# Shaping a helical minibinder against a LuxR family regulator

The starting design is an 87-residue minibinder that lays two helices against a LuxR family transcriptional regulator from Pseudoroseicyclus aestuarii.

Target sequence: MALHVAFTTPAFMFRTYSREWTDAYTRRGLIMTDPTVRWGLRNTGMIRWSDLAPEDEAGILAIAAEYGLAHGVTYATQTGGSRSVCSFARSDRDFSQQDCDEIADLAETMHGLTANEETLHPEFRESLRQMAVTFSQP

Starting binder: HKIIKQLKMKIVLIKYIIKMIKLIIIMNNFLQINIKKIKKDYDDDGGDDDKMEKVIENTLEITYYLYKLYAYALKLNYEHEMQKILQ

The two are predicted to dock like this:
Amino acid sequence: MALHVAFTTPAFMFRTYSREWTDAYTRRGLIMTDPTVRWGLRNTGMIRWSDLAPEDEAGILAIAAEYGLAHGVTYATQTGGSRSVCSFARSDRDFSQQDCDEIADLAETMHGLTANEETLHPEFRESLRQMAVTFSQP
Amino acid sequence: HKIIKQLKMKIVLIKYIIKMIKLIIIMNNFLQINIKKIKKDYDDDGGDDDKMEKVIENTLEITYYLYKLYAYALKLNYEHEMQKILQ
């Protein structure tokens, strides 16, 4: 499993994590101690999970690696006042700088497109939420 | 050994191609269903064509970026599976 994505915006939440990881994350209450969440709520820009390891007191990144989330980045943006946070993880190797640049561009673009309530149709927003559930399988 | 590796590589490639074709079909259907809903909604409200076109353009662009996200994930999974075989 090469890529896992979690994308959180004010408009919706989108995740492609495996069922096994999602269940473990929820059952163990990891959101309360997840360093990517803490960083994403206070910062903007990109950070590699390897640079978050010193702040990972609960060892969450090591647990994530057991589920195939061995190399990760977190990107956060507050452009236009609202905040989006996303994390990308892969099992095989770390993200290159070109990968990081593409991820940042994708995240900023999705943030801008989904933050515009005048052009985001309500039924389409619901369709986005439902589609994210459909693609969460391993 | 060599023949088995070549067969495994061909199987991984075929599975990747099938998944990409399925993704394209799914995303195109997703797009068409939502465009239809949007057009119906604006027809019911008196047909503000300029506003409808902006909403449709936004829907198209979000769908395209969502496709790029899923396509990227499939490509990385394919590369990972090939790396496992070559080792």

The binder's first helix sets Phe30 among the target's Phe124, Ser127, Leu128 and Met131. Its second helix runs from the target's Thr119, along a hydrophobic stretch of helices and strands, to the loop around Asp92. All structures and outcomes here come from computation, and none has been checked by experiment.

Each candidate carries replacements in the binder and is compared with the reference, the best design so far.

## Methionine at 26, isoleucine at 66

What happens with methionine in place of Ile26 and isoleucine in place of Leu66? The pair is predicted to be harmless, and the reference stays. Met26 still touches the target's Phe135, while Ile66 keeps target Met131 and trades Phe14 for Leu128. One hydrophobic arrangement seems about as good as the other.

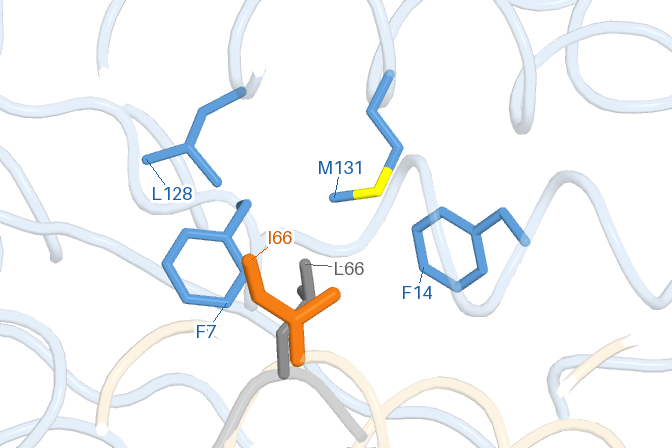
Isoleucine in place of Leu66 near target Phe14, Leu128 and Met131, with the old side chain gray, the new one orange and the target's residues blue. The close-ups each come from a single predicted structure, whose polar contacts are dashed; the text follows the consensus of the predictions, so the two can differ.

## Glutamate at 41 and 76

How does the binder fare with glutamate in place of both Asp41 and Leu76? Computed binding goes down, so neither is kept. Glu41 preserves the hydrogen bond to the target's His121. Glu76 gives up packing on target Leu3 and Arg90 for salt bridges with Arg90 and Arg93. Exposed salt bridges may not repay lost packing, though either replacement could be responsible.

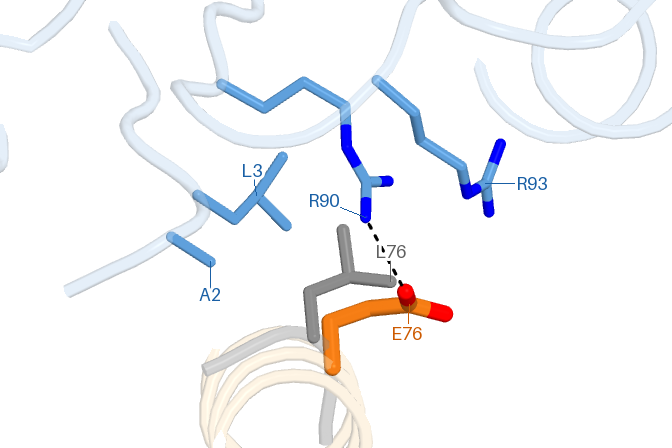
Glutamate in place of Leu76, with target Leu3, Arg90 and Arg93.

## Phenylalanine at 70, serine at 73

Suppose we put phenylalanine in place of Tyr70 and serine in place of Ala73? Predicted binding holds steady, as does the reference. Without its hydroxyl, the ring loses the target's Thr16 and Met131 but retains Phe14 and Phe135, which may be enough. Serine, still small, touches target Leu3 as alanine does.

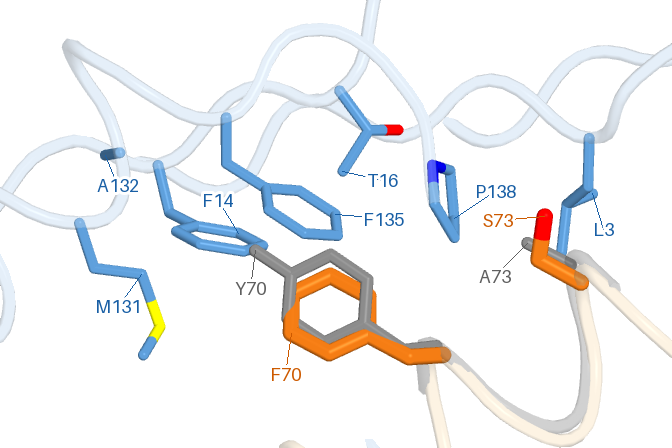
Phenylalanine in place of Tyr70 and serine in place of Ala73, with target Leu3, Phe14, Thr16, Met131 and Phe135.

## Phenylalanine at 55, glutamate at 76

What about phenylalanine in place of Val55, together with glutamate in place of Leu76? The predicted effect is neutral, and the pair is set aside. Phe55 adds the target's Leu120 to its neighbours Thr119 and His121, and Glu76 forms the same salt bridges as before. Meanwhile, binder Asn58 loses its backbone hydrogen bond to target Thr119. Gains and losses may cancel, so Glu76 cannot be judged alone.

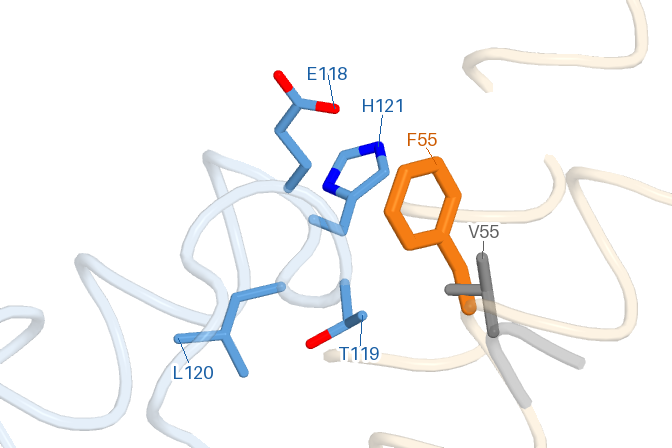
Phenylalanine in place of Val55, with target Thr119, Leu120 and His121.

## Leucine at 72

Does leucine in place of Tyr72 make a difference? It is predicted to be harmless, leaving the reference unchanged. Leucine keeps the packing on the target's Leu3 but cannot hydrogen-bond to Asp99, which suggests that this bond contributes little.

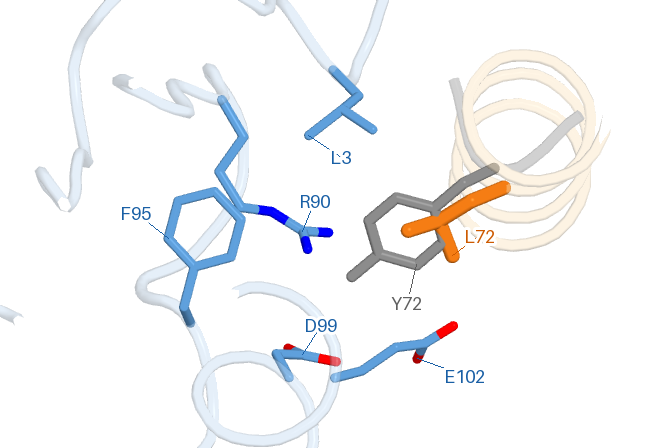
Leucine in place of Tyr72, with target Leu3 and Asp99.

## Tyrosine at 30, tryptophan at 72

What follows from tyrosine in place of Phe30 and tryptophan in place of Tyr72? Computed binding hardly moves, and neither is adopted. Tyr30 adds hydrogen bonds to the target's Ser127 and the Leu128 backbone, but stops packing on Leu128. Trp72 drops the bond to target Asp99 and spreads onto Phe88, Phe95 and Ile103. Extra contacts do not guarantee a better prediction.

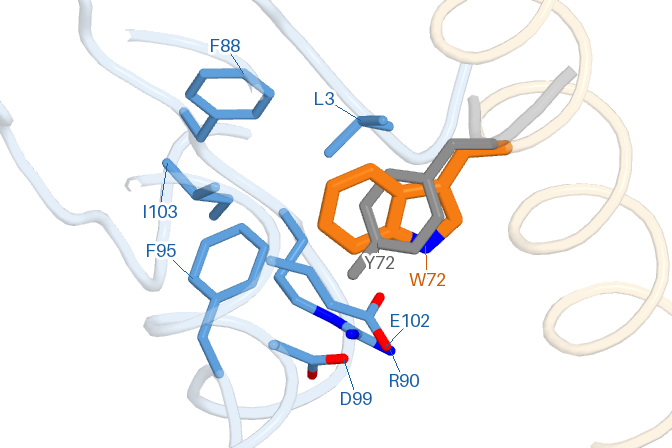
Tryptophan in place of Tyr72, with target Leu3, Phe88, Phe95, Asp99 and Ile103.

## Methionine at 62

And methionine in place of Ile62? This is predicted to be very harmful, and the candidate is dropped. Isoleucine nestles among the target's Met110, Leu113, Thr114, Phe124 and Leu128. With methionine, the binder cannot be placed reliably, so there are no new contacts to inspect. Perhaps the longer, flexible side chain fits this pocket poorly.

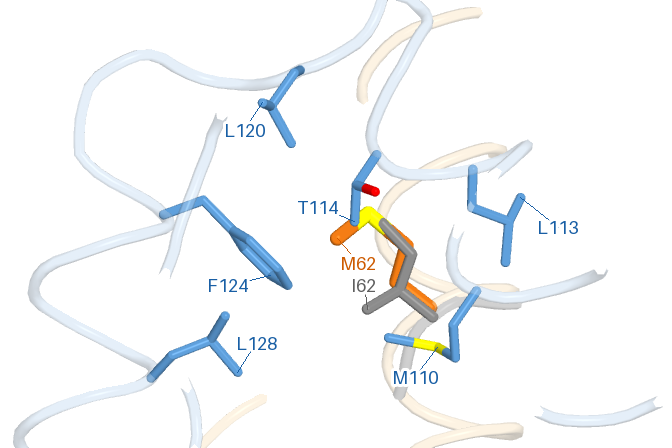
Methionine in place of Ile62, with target Met110, Leu113, Thr114, Phe124 and Leu128.

## Valine at 62

How does valine in place of Ile62 compare? It is predicted to be harmless, and isoleucine stays. Valine keeps the target's Leu113, Phe124 and Leu128 while losing Met110 and Thr114, and binder Asn58 loses its backbone hydrogen bond. Both valine and isoleucine branch at the beta carbon, so shape may matter more than filling the pocket.

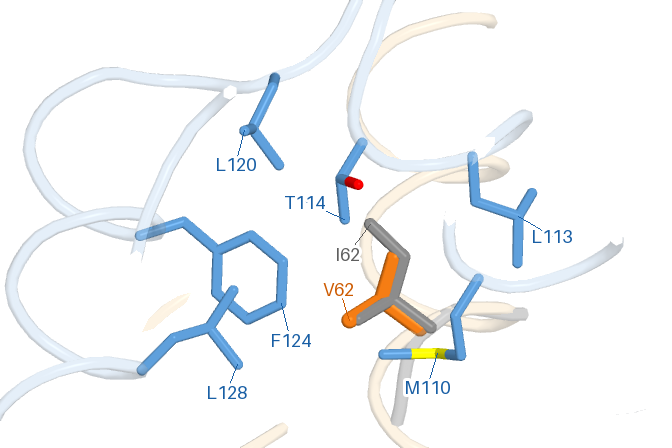
Valine in place of Ile62, with target Met110, Leu113, Thr114, Phe124 and Leu128.

## Aspartate at 30, arginine at 61

What comes of aspartate in place of Phe30 and arginine in place of Glu61? The predicted effect is negative, so the reference stands. Asp30 retains only the target's Met131, losing Phe124, Ser127 and Leu128, while Arg61 still rests on target Leu113. Binder Lys37 gains a salt bridge with target Glu123. Swapping a ring for a charge on a hydrophobic patch is the likelier cause, though it is not tested alone.

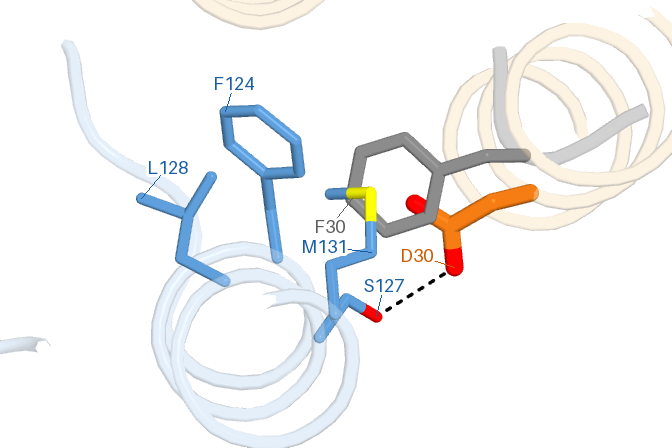
Aspartate in place of Phe30, with target Phe124, Ser127, Leu128 and Met131.

## Isoleucine at 69, phenylalanine at 70

What if we combine isoleucine in place of Leu69 with phenylalanine in place of Tyr70? Computed binding goes up, and this candidate becomes the reference. Ile69 keeps the target's Phe14 and exchanges Val5, Phe88 and Leu106 for Phe7. Phe70 retains all of tyrosine's partners, and binder Leu74 and His80 pick up target Leu3 and Ser91, respectively. The helix may sit better against the strands. Phe70 brought no gain alongside Ser73, which hints at Ile69 or the combination without settling it.

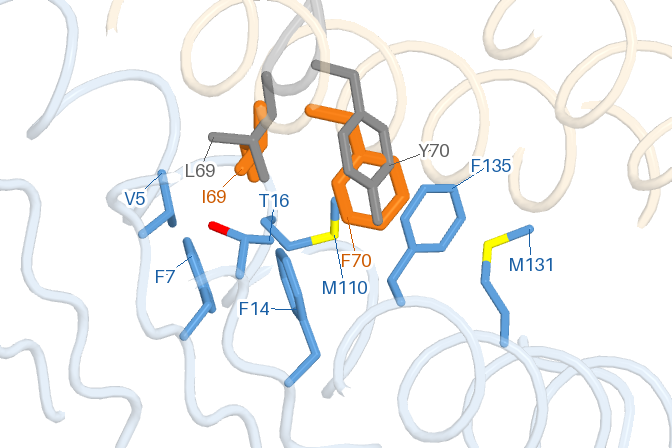
Isoleucine in place of Leu69 and phenylalanine in place of Tyr70, with target Val5, Phe7, Phe14, Met131 and Phe135.

## Glutamine at 77, aspartate at 79

Where do glutamine in place of Asn77 and aspartate in place of Glu79 lead? The pair is predicted to be helpful, and both join the reference. Gln77 still packs on the target's Ala2 and Leu3, though without asparagine's backbone hydrogen bond. Asp79 keeps the salt bridge to target Arg90 and remains near the like-charged Asp92. These contacts do not explain the gain. Repacking elsewhere might: binder Ile69 reaches target Leu106 and Met110, although binder Leu23 and Leu66 lose contacts.

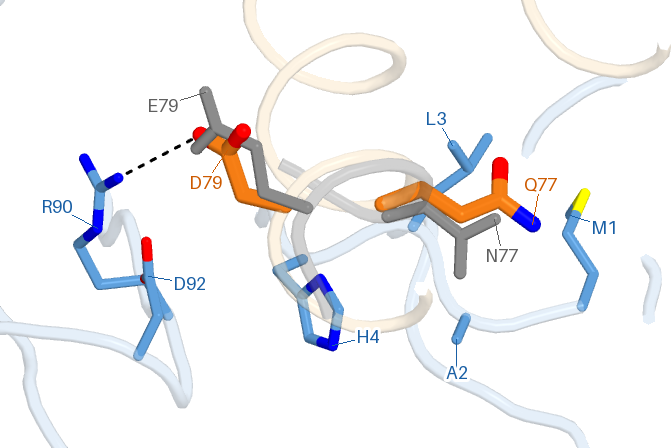
Glutamine in place of Asn77 and aspartate in place of Glu79, with target Ala2, Leu3, Arg90 and Asp92.

## Valine at 63

What does valine in place of Thr63 do? Predicted binding is essentially unchanged, and threonine remains. Threonine only grazes the target's Phe124, whereas valine, with a methyl for the hydroxyl, packs against it. Binder Leu66 regains target Phe14 and Met131, but binder Ile69 loses target Met110, so the shifts may balance.

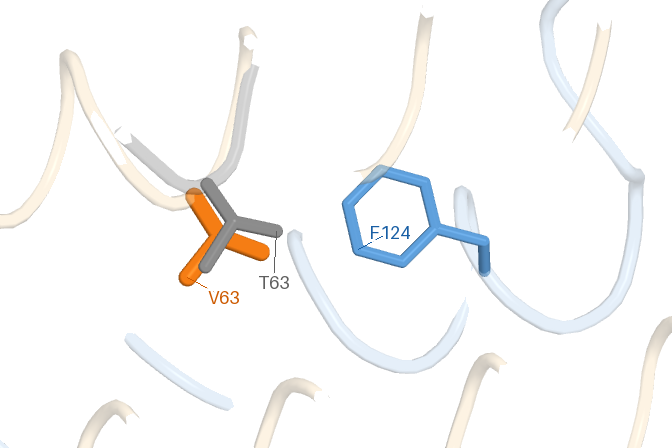
Valine in place of Thr63, beside target Phe124.

## Histidine at 83

How about histidine in place of Gln83? The predicted effect is positive, and His83 enters the reference. Both side chains lie against the target's Ser91 and Asp92, and histidine even forgoes the hydrogen bond to Ser91. A stiffer ring may suit this loop, but the contacts leave the gain unexplained.

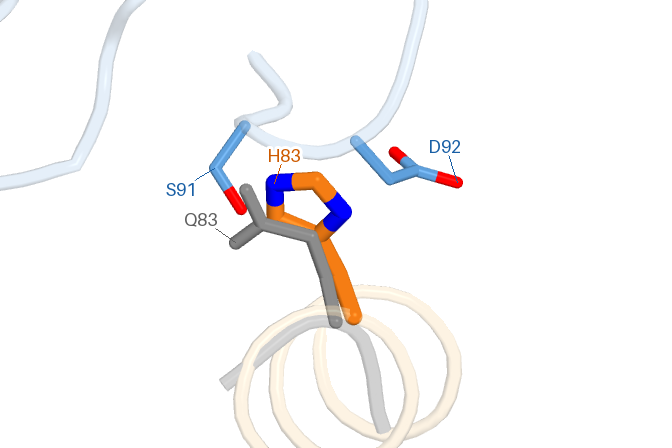
Histidine in place of Gln83, with target Ser91 and Asp92.

## Histidine at 79

Does histidine in place of Asp79 change anything? Computed binding stays level, and aspartate is retained. Histidine only brushes the target's Arg90 and Asp92. The salt bridge disappears, but so does the nearby like charge, and the two may offset each other.

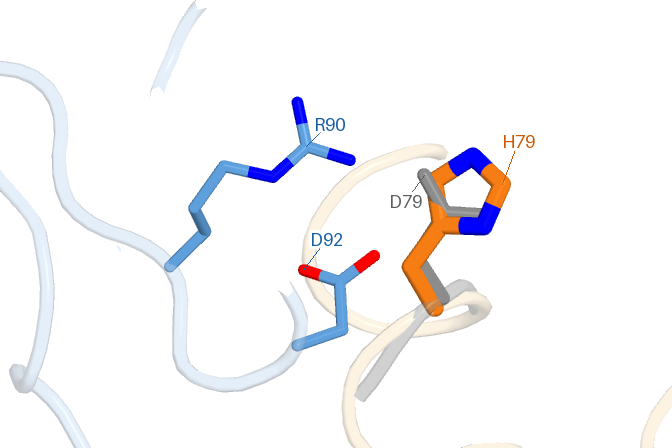
Histidine in place of Asp79, with target Arg90 and Asp92.

## Asparagine at 79

And asparagine in place of Asp79? It is predicted to be harmless, with no change of reference. Similar in size but uncharged, it scarcely meets the target's Arg90 or Asp92. The charge here appears to offer little net benefit.

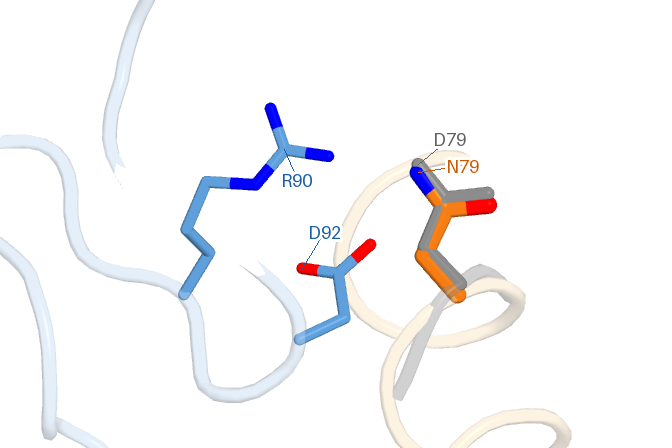
Asparagine in place of Asp79, with target Arg90 and Asp92.

## Leucine at 62, glutamate at 79

What results from leucine in place of Ile62 and glutamate in place of Asp79? The combination is predicted to be harmful and is not kept. Leu62 touches the same target residues as isoleucine, and Glu79 has the same charged neighbours as aspartate, so the contacts offer no explanation. Leucine's different branching may fit less well, but glutamate also undoes part of an earlier helpful pair.

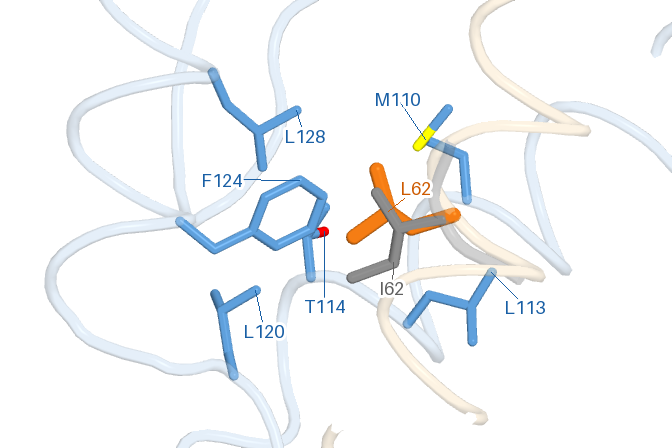
Leucine in place of Ile62, with target Met110, Leu113, Thr114, Phe124 and Leu128.

## The resulting design

The best design carries Ile69, Phe70, Gln77, Asp79 and His83. Its computed binding is far above that of the start, and its interface is modelled with confidence.

Final binder: HKIIKQLKMKIVLIKYIIKMIKLIIIMNNFLQINIKKIKKDYDDDGGDDDKMEKVIENTLEITYYLYKIFAYALKLQYDHEMHKILQ

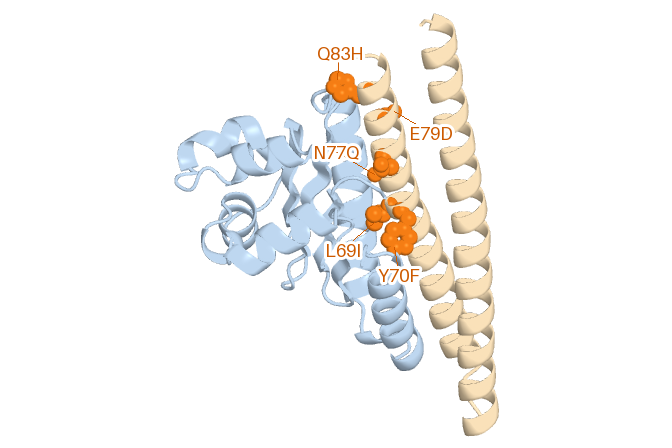
The whole final complex, with the target pale blue, the binder pale orange and side chains that differ from the start as orange spheres.

## What this target wants

The predictions favor a hydrophobic core. Binder position 62 does best with a beta-branched isoleucine or valine, in the pocket by target Leu113, Phe124 and Leu128. Position 30 appears to want an aromatic ring against target Phe124 and Met131. Isoleucine at 69 and phenylalanine at 70 are favored together, covering target Phe7, Phe14, Met131 and Phe135.

Toward the binder's end, the predictions favor Gln77, paired with Asp79, near the target's first residues, and His83 against target Ser91 and Asp92. Position 79 also accepts histidine or asparagine, and 72 tolerates leucine or a large ring.

The clearest thing to avoid is methionine at 62. Leucine there, aspartate at 30 and the glutamate pair at 41 and 76 also warrant caution, though none of these replacements is tested singly. An added salt bridge or hydrogen bond is no assurance of better predicted binding.